A minibinder on the strands of LSm5

The surface this binder covered on LSm5, a U6 snRNA-associated Sm-like protein, is made mostly of beta strands and their neighbouring loops. The binder was a 64-residue miniprotein with both helices and strands.

Target sequence: MAANMTTNLSQLLPLELVDKCIGSRIPIVMKSDKEIKEIVGTLLGFDDFVNMVLEDVTEFEITPEGRRITKLDQILLNGNNITMLVPGGEGPEV

Starting binder: EKIRKEQIKRLIDMLDRYEKADGNEKKKILEDMLRFIARYLGFRLEDVVEAKVKDRVLIIRIRP

Structure prediction before any mutation:
């Protein structure tokens, strides 16, 4: 069995790294069967399954008509929807 | 200031119940989630402009 092969990068991240991101703005890439979304927000907390609470959130959605940007304030993310965390990266600018 | 793992687990449990509930119960569960998370994030329920669940994500908009 190939080691660490996964479709969810949150399972590959050390929780210590995520813990160091608390209080920082982080980009999060979420993927479903039909959509890729990027969420940028300030991480307020997470659990062992990488469910997250964020504030000051901006959502970037790519559609056939172009990029849609939605300003959100606070969200609770389910870890199952998270594909990638990009510590130190930035999302697309408005 | 911060929200801990136990509190996030409780929110996830409430979100799971929201998915299974009917319309009247959904409203009550949403209100319960808002009261719970407001305690730890420091906003007042009266400042909430919009709250919804979309694709198993709780989204809250707060008046500036």
């Amino acid at each position: 069995m190939a080691a660490n092969m996964t479709t969810n990068l949150s399972q590959l991240l050390p929780l210590e790294l995520v813990d160091k991101c608390i209080g920082s703005r982080i980009p999060i890439v979420m993927k479903s069967d039909k959509e890729i979304k990027e969420i940028v927000g300030t991480l307020l907390g997470f659990d062992d399954f990488v469910n997250m609470v964020l504030e000051d959130v901006t959502e970037f959605e790519i559609t056939p008509e172009g990029r849609r940007i939605t300003k959100l304030d606070q969200i609770l993310l389910n870890g199952n929807n998270i594909t990638m965390l990009v510590p130190g990266g930035e999302g697309p600018e408005v | 200031e911060k929200i801990r793992k136990e509190q996030i687990k409780r929110l996830i449990d409430m979100l799971d119940r929201y998915e299974k509930a009917d319309g009247n119960e959904k409203k009550k569960i949403l209100e319960d989630m808002l009261r719970f998370i407001a305690r730890y994030l420091g906003f007042r329920l009266e400042d909430v402009v919009e709250a919804k669940v979309k694709d198993r994500v709780l989204i809250i908009r707060i008046r500036p």

All structures and binding outcomes here were estimated by computation, and none has been measured. Each round made its substitutions in the binder, working from the best design so far.

Round 1 made E1->P at the binder's tip, where glutamate only grazed target L44. With this substitution, the complex was predicted to be more stable, and it was kept. Proline rested against target I22, so a nonpolar ring probably suited the spot better than a charge. Elsewhere, binder K54 moved away from the like-charged target R68, and binder D55 lost a salt bridge to target K37.

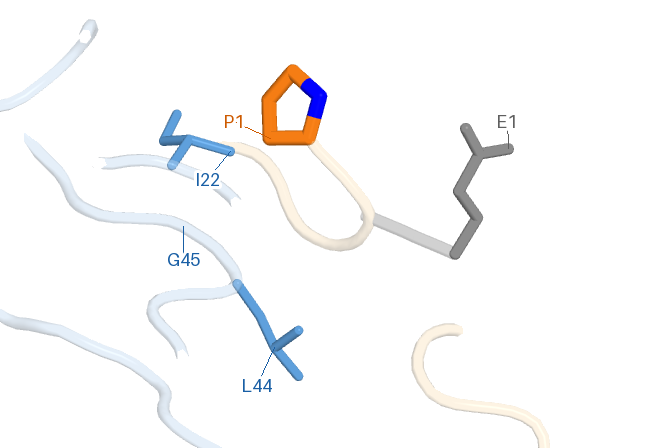
E1->P near target I22, L44 and G45, with the old binder laid onto the new pose (old side chain gray, new one orange, target residues blue). In every panel, a dashed line is a polar contact in that particular model; the description keeps to bonds found in a majority of the models.

Round 2 tried L15->Y in the first helix, where leucine just brushed target L76. This substitution greatly worsened predicted binding and was dropped. The binder could no longer be placed reliably. Tyrosine may have been too bulky, though so faint a contact does not explain the result.

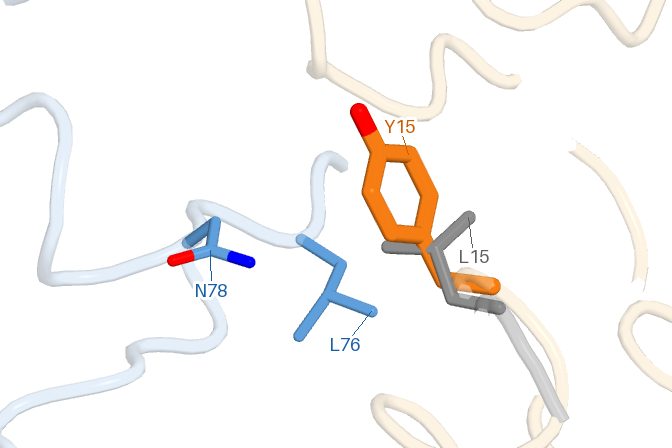
L15->Y beside target L76 and N78.

Round 3 made L58->K in the second strand. This leucine lay against target L76 and shared a backbone hydrogen bond with it. Of the two designs, the better predicted binder by far was the one with leucine. The variant had no dependable pose, perhaps because lysine put a charge against a hydrophobic partner.

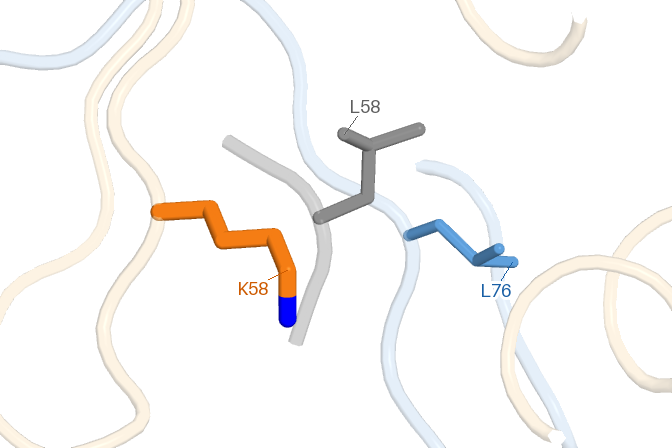
L58->K beside target L76, with the variant laid onto the earlier pose.

Round 4 made V57->S, replacing a valine that leaned on target L77. Predicted binding went up, and serine was carried forward. It hydrogen bonded to target N81 and the backbone of target N78, while binder L15 settled against target L76. The hydroxyl likely helped by satisfying polar groups that valine's side chain could not.

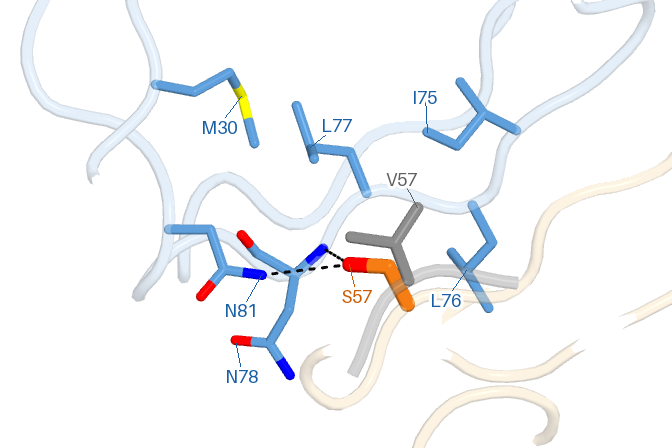
V57->S among target M30, L77, N78 and N81.

Round 5 combined I12->G and L58->I. Binder I12 had touched target N51 and L76, and L58 had also met L76. With both substitutions, the complex was expected to be much less stable, so neither stayed. No convincing pose emerged. Glycine removes packing and can loosen a helix, while isoleucine branches differently from leucine, so either could have been responsible.

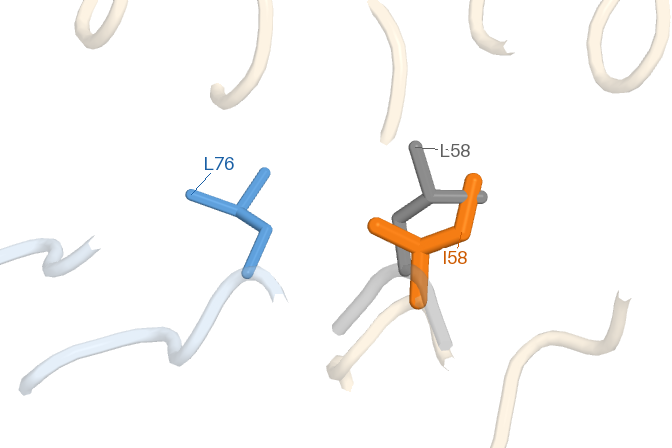
L58->I beside target L76.

Round 6 paired S57->N with I62->R. Serine had hydrogen bonded to target N78 and N81, while isoleucine lay against target D73 and bonded to it through the backbone. The pair greatly improved predicted binding and joined the best design so far. Asparagine kept serine's bonding partners and added packing against target I75 and L77. Arginine preserved the D73 contacts and added a hydrogen bond to target Q74. These gains apparently outweighed the loss of contacts from binder L11 and L15 to target L76, and of binder R56's backbone bond to target N78. Neither substitution can take the credit alone.

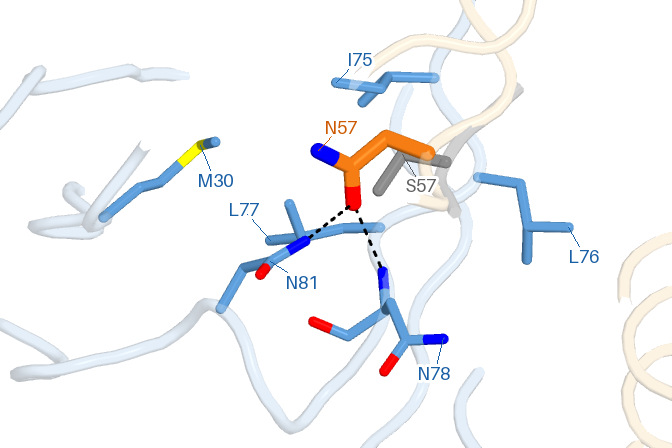
S57->N among target I75, L77, N78 and N81.

Round 7 made I8->S in the first helix, where isoleucine nestled among target G45, F46, D47, N51 and V53. Between this variant and the best design so far, the predictions strongly preferred the latter. The variant found no reliable placement, probably because a small polar serine could not cover so broad a patch.

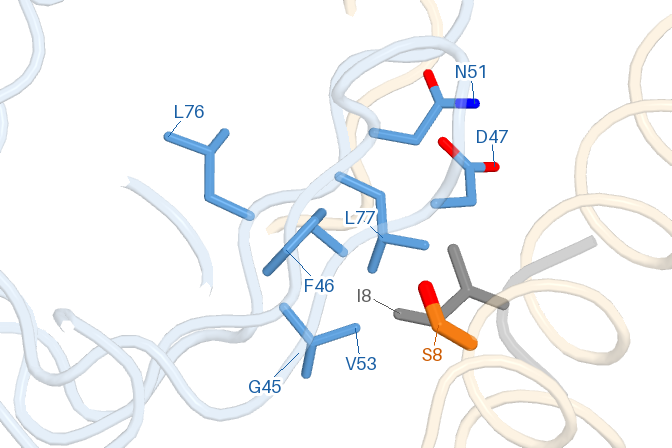
I8->S facing target G45, F46, D47, N51 and V53.

Round 8 tried L58->Q at the leucine paired with target L76. Computed binding fell sharply, and leucine stayed. The pose became uncertain even though glutamine is neutral, suggesting that polarity was unwelcome here even without a charge.

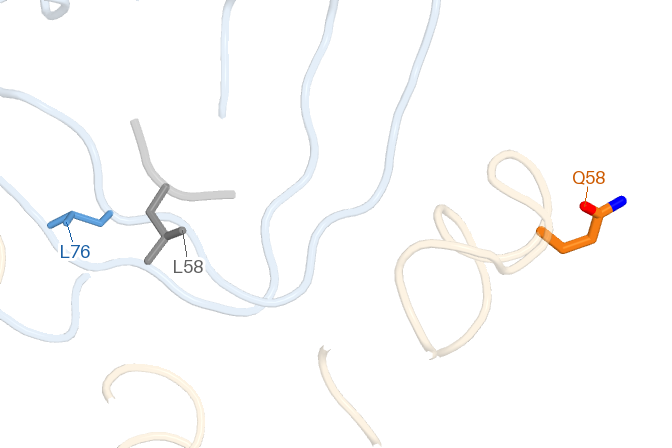
L58->Q beside target L76, with the variant laid onto the earlier pose.

Round 9 made L41->Y in the second helix, where leucine touched target L44, V53 and Q74. Once the binder acquired tyrosine, the modelled complex was far less stable, and the variant was set aside. Tyrosine reached the same residues, but binder F43 lost contact with target Q74, and binder N57 with target I75. The larger ring may have nudged the interface out of place.

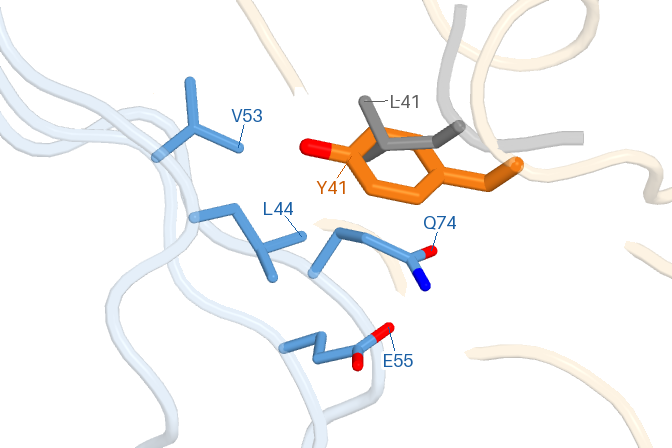
L41->Y among target L44, V53, E55 and Q74.

Round 10 tested N57->W, replacing the asparagine that touched target I75 and L77 and bonded to N78 and N81. It weakened predicted binding severely and was not kept. Tryptophan spread across target M30, K37, I39, I75 and L77, but the hydrogen bonds vanished and binder L41 slipped off target V53. Wider packing seemingly could not replace the polar fit.

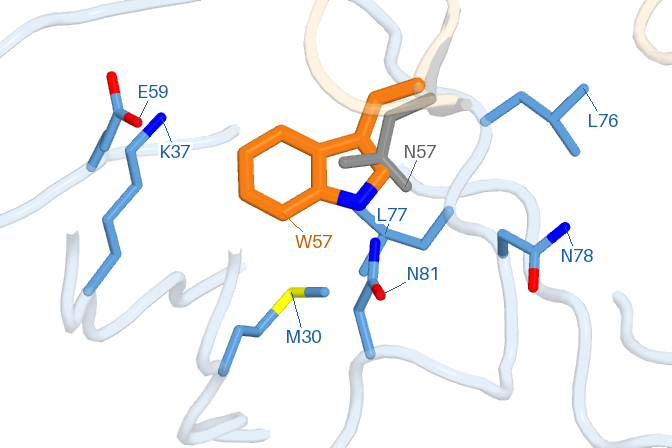
N57->W among target M30, K37, L77, N78 and N81.

Round 11 combined D55->G and R62->T. The loop aspartate had touched target S32, sat near the like-charged D33 and made a backbone bond to N81. Arginine had engaged target D73 and Q74. The better predicted binder of the two designs remained the best design so far. Both new residues kept only their backbone bonds, and binder N57 lost target I75. The missing contacts probably cost more than any relief from charge repulsion gave back.

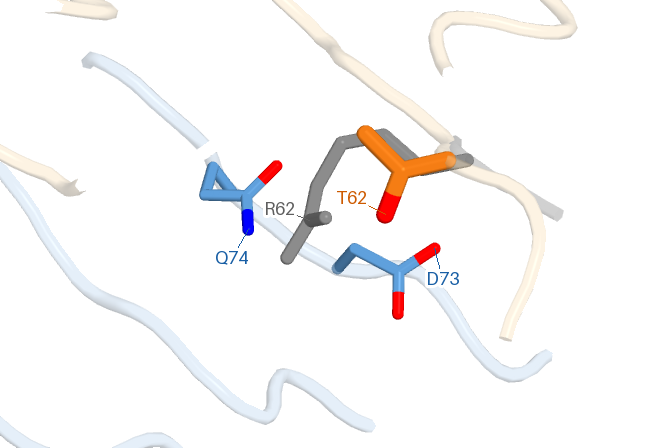
R62->T beside target D73 and Q74.

Round 12 made L58->E, again at the leucine lying against target L76. Predicted binding dropped steeply, and the substitution was discarded. No trustworthy pose remained. Since a negative charge fared like a positive one, the likely problem was lost hydrophobic character.

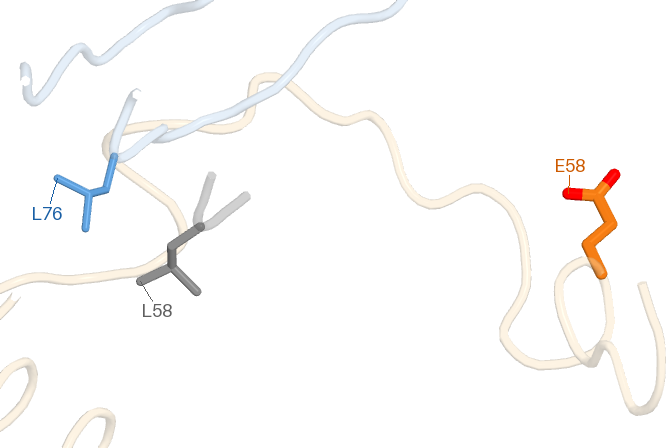
L58->E beside target L76, with the variant laid onto the earlier pose.

Round 13 made I3->Y in the opening loop, where isoleucine rested on target L44 and V53. With tyrosine, the complex was expected to be much less stable, so isoleucine stayed. The ring made no lasting target contact, although binder L11 and L15 regained target L76. It may have been too large for the space isoleucine occupied.

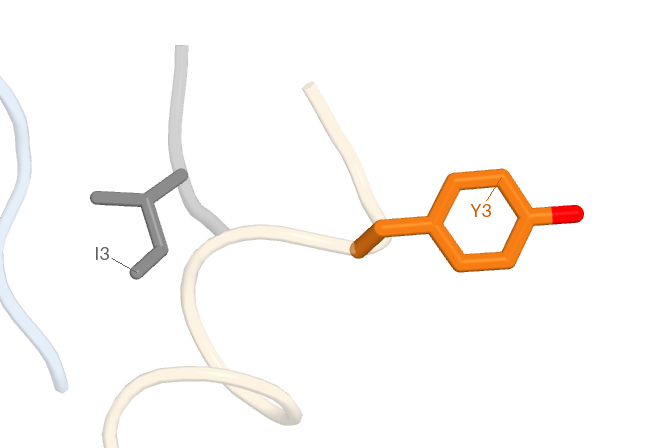
I3->Y, with the old binder laid onto the new pose and no target residue near enough to draw.

Round 14 paired I3->K with I60->E. Binder I3 had covered target L44 and V53, while I60 paired its backbone with target D73 and Q74 and leaned on Q74. Together they greatly worsened computed binding and were dropped. The binder's placement became unclear. Both put charges in place of hydrophobic contacts, a plausible cause, but their effects could not be separated.

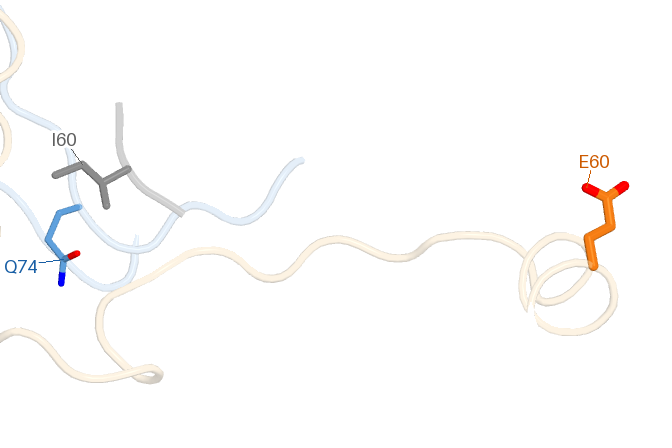
I60->E beside target Q74, with the variant laid onto the earlier pose.

Round 15 tried L58->T, where leucine made both backbone and packing contacts with target L76. Of the two, leucine gave the better predicted binder and was retained. Threonine kept both contacts, and binder L11 also reached L76. Its methyl group and liking for strands may explain why it cost less than lysine, glutamine or glutamate, while still offering less nonpolar surface than leucine.

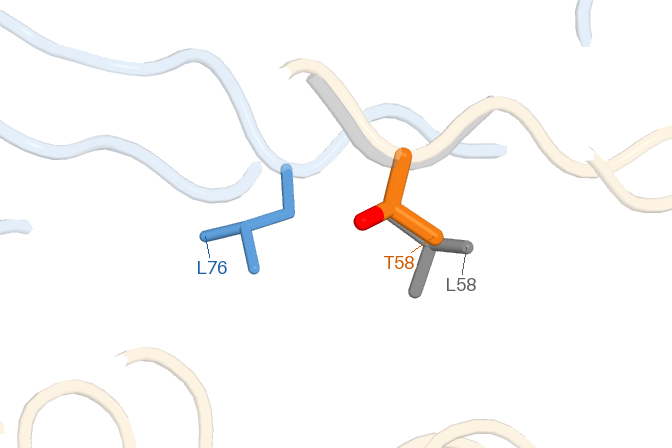
L58->T beside target L76.

Round 16 combined I8->A and F43->T. Isoleucine had covered the patch around target F46 and V53, and the loop phenylalanine had lain against target Q74. Expected binding went far down, and neither substitution was kept. No reliable pose was found, probably because the smaller side chains gave up packing, though the share of each is unknown.

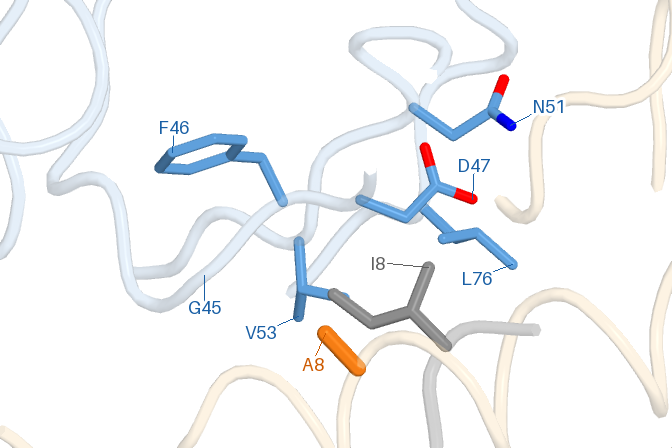
I8->A facing target G45, F46, D47, N51 and V53.

Round 17 made L11->I and R62->I. The helix leucine had only skimmed target L76, while arginine contacted target D73 and Q74. With this pair, the modelled complex was far less stable, and the variant was set aside. Binder I11 now pressed on L76, and I62 held D73 but lacked the bond to Q74. Binder L58 also lost its packing with target L76, and binder N57 with target I75. Either the missing bond or the shifted packing could have mattered.

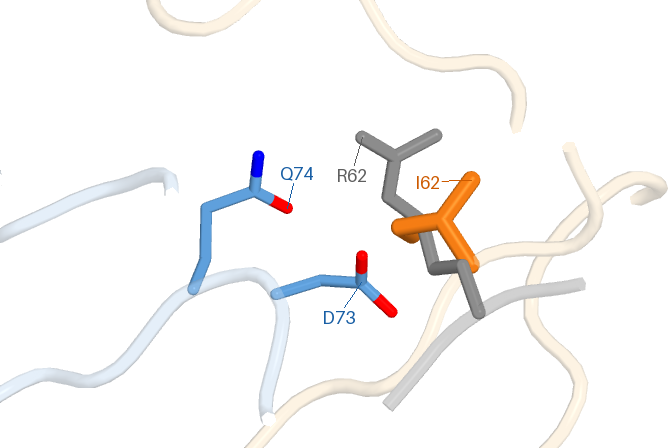
R62->I beside target D73 and Q74.

The best design overall came from round 6. It differed from the start by E1->P, V57->N and I62->R, and was predicted to bind far better, with a confidently modelled interface.

Its sequence: PKIRKEQIKRLIDMLDRYEKADGNEKKKILEDMLRFIARYLGFRLEDVVEAKVKDRNLIIRRRP

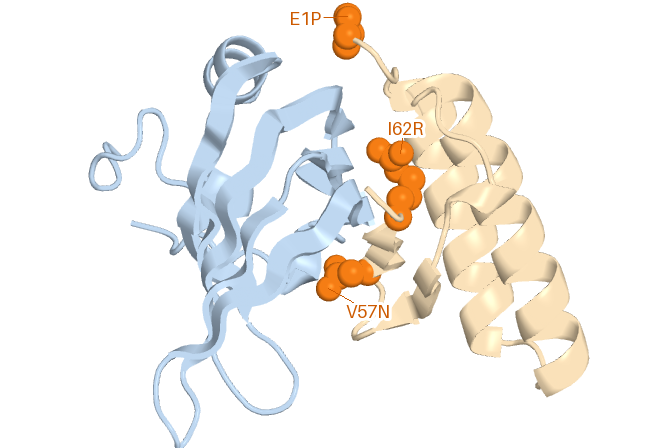
The whole final complex, with the target pale blue, the binder pale orange and side chains that differ from the start as orange spheres.

For LSm5, the predictions favor a binder strand that pairs with the target backbone from D73 to L76, supported by medium-sized hydrophobic side chains. On the binder, that means leucine at 58 against target L76, isoleucine at 8 over the patch around target F46, and isoleucine at 3 and leucine at 41 against target L44 and V53. Proline at 1 adds contact with target I22. Binder I12, F43 and I60 also line the interface, though they were changed only in pairs.

Toward the ends of that strand, the predictions favor hydrogen bonding: a compact polar residue at 57 for target N78 and N81, and probably arginine at 62 for target Q74, although that was never tested alone. They argue against polar or charged residues at 58, small side chains at 8, and bulky aromatic rings at 3, 15, 41 and 57.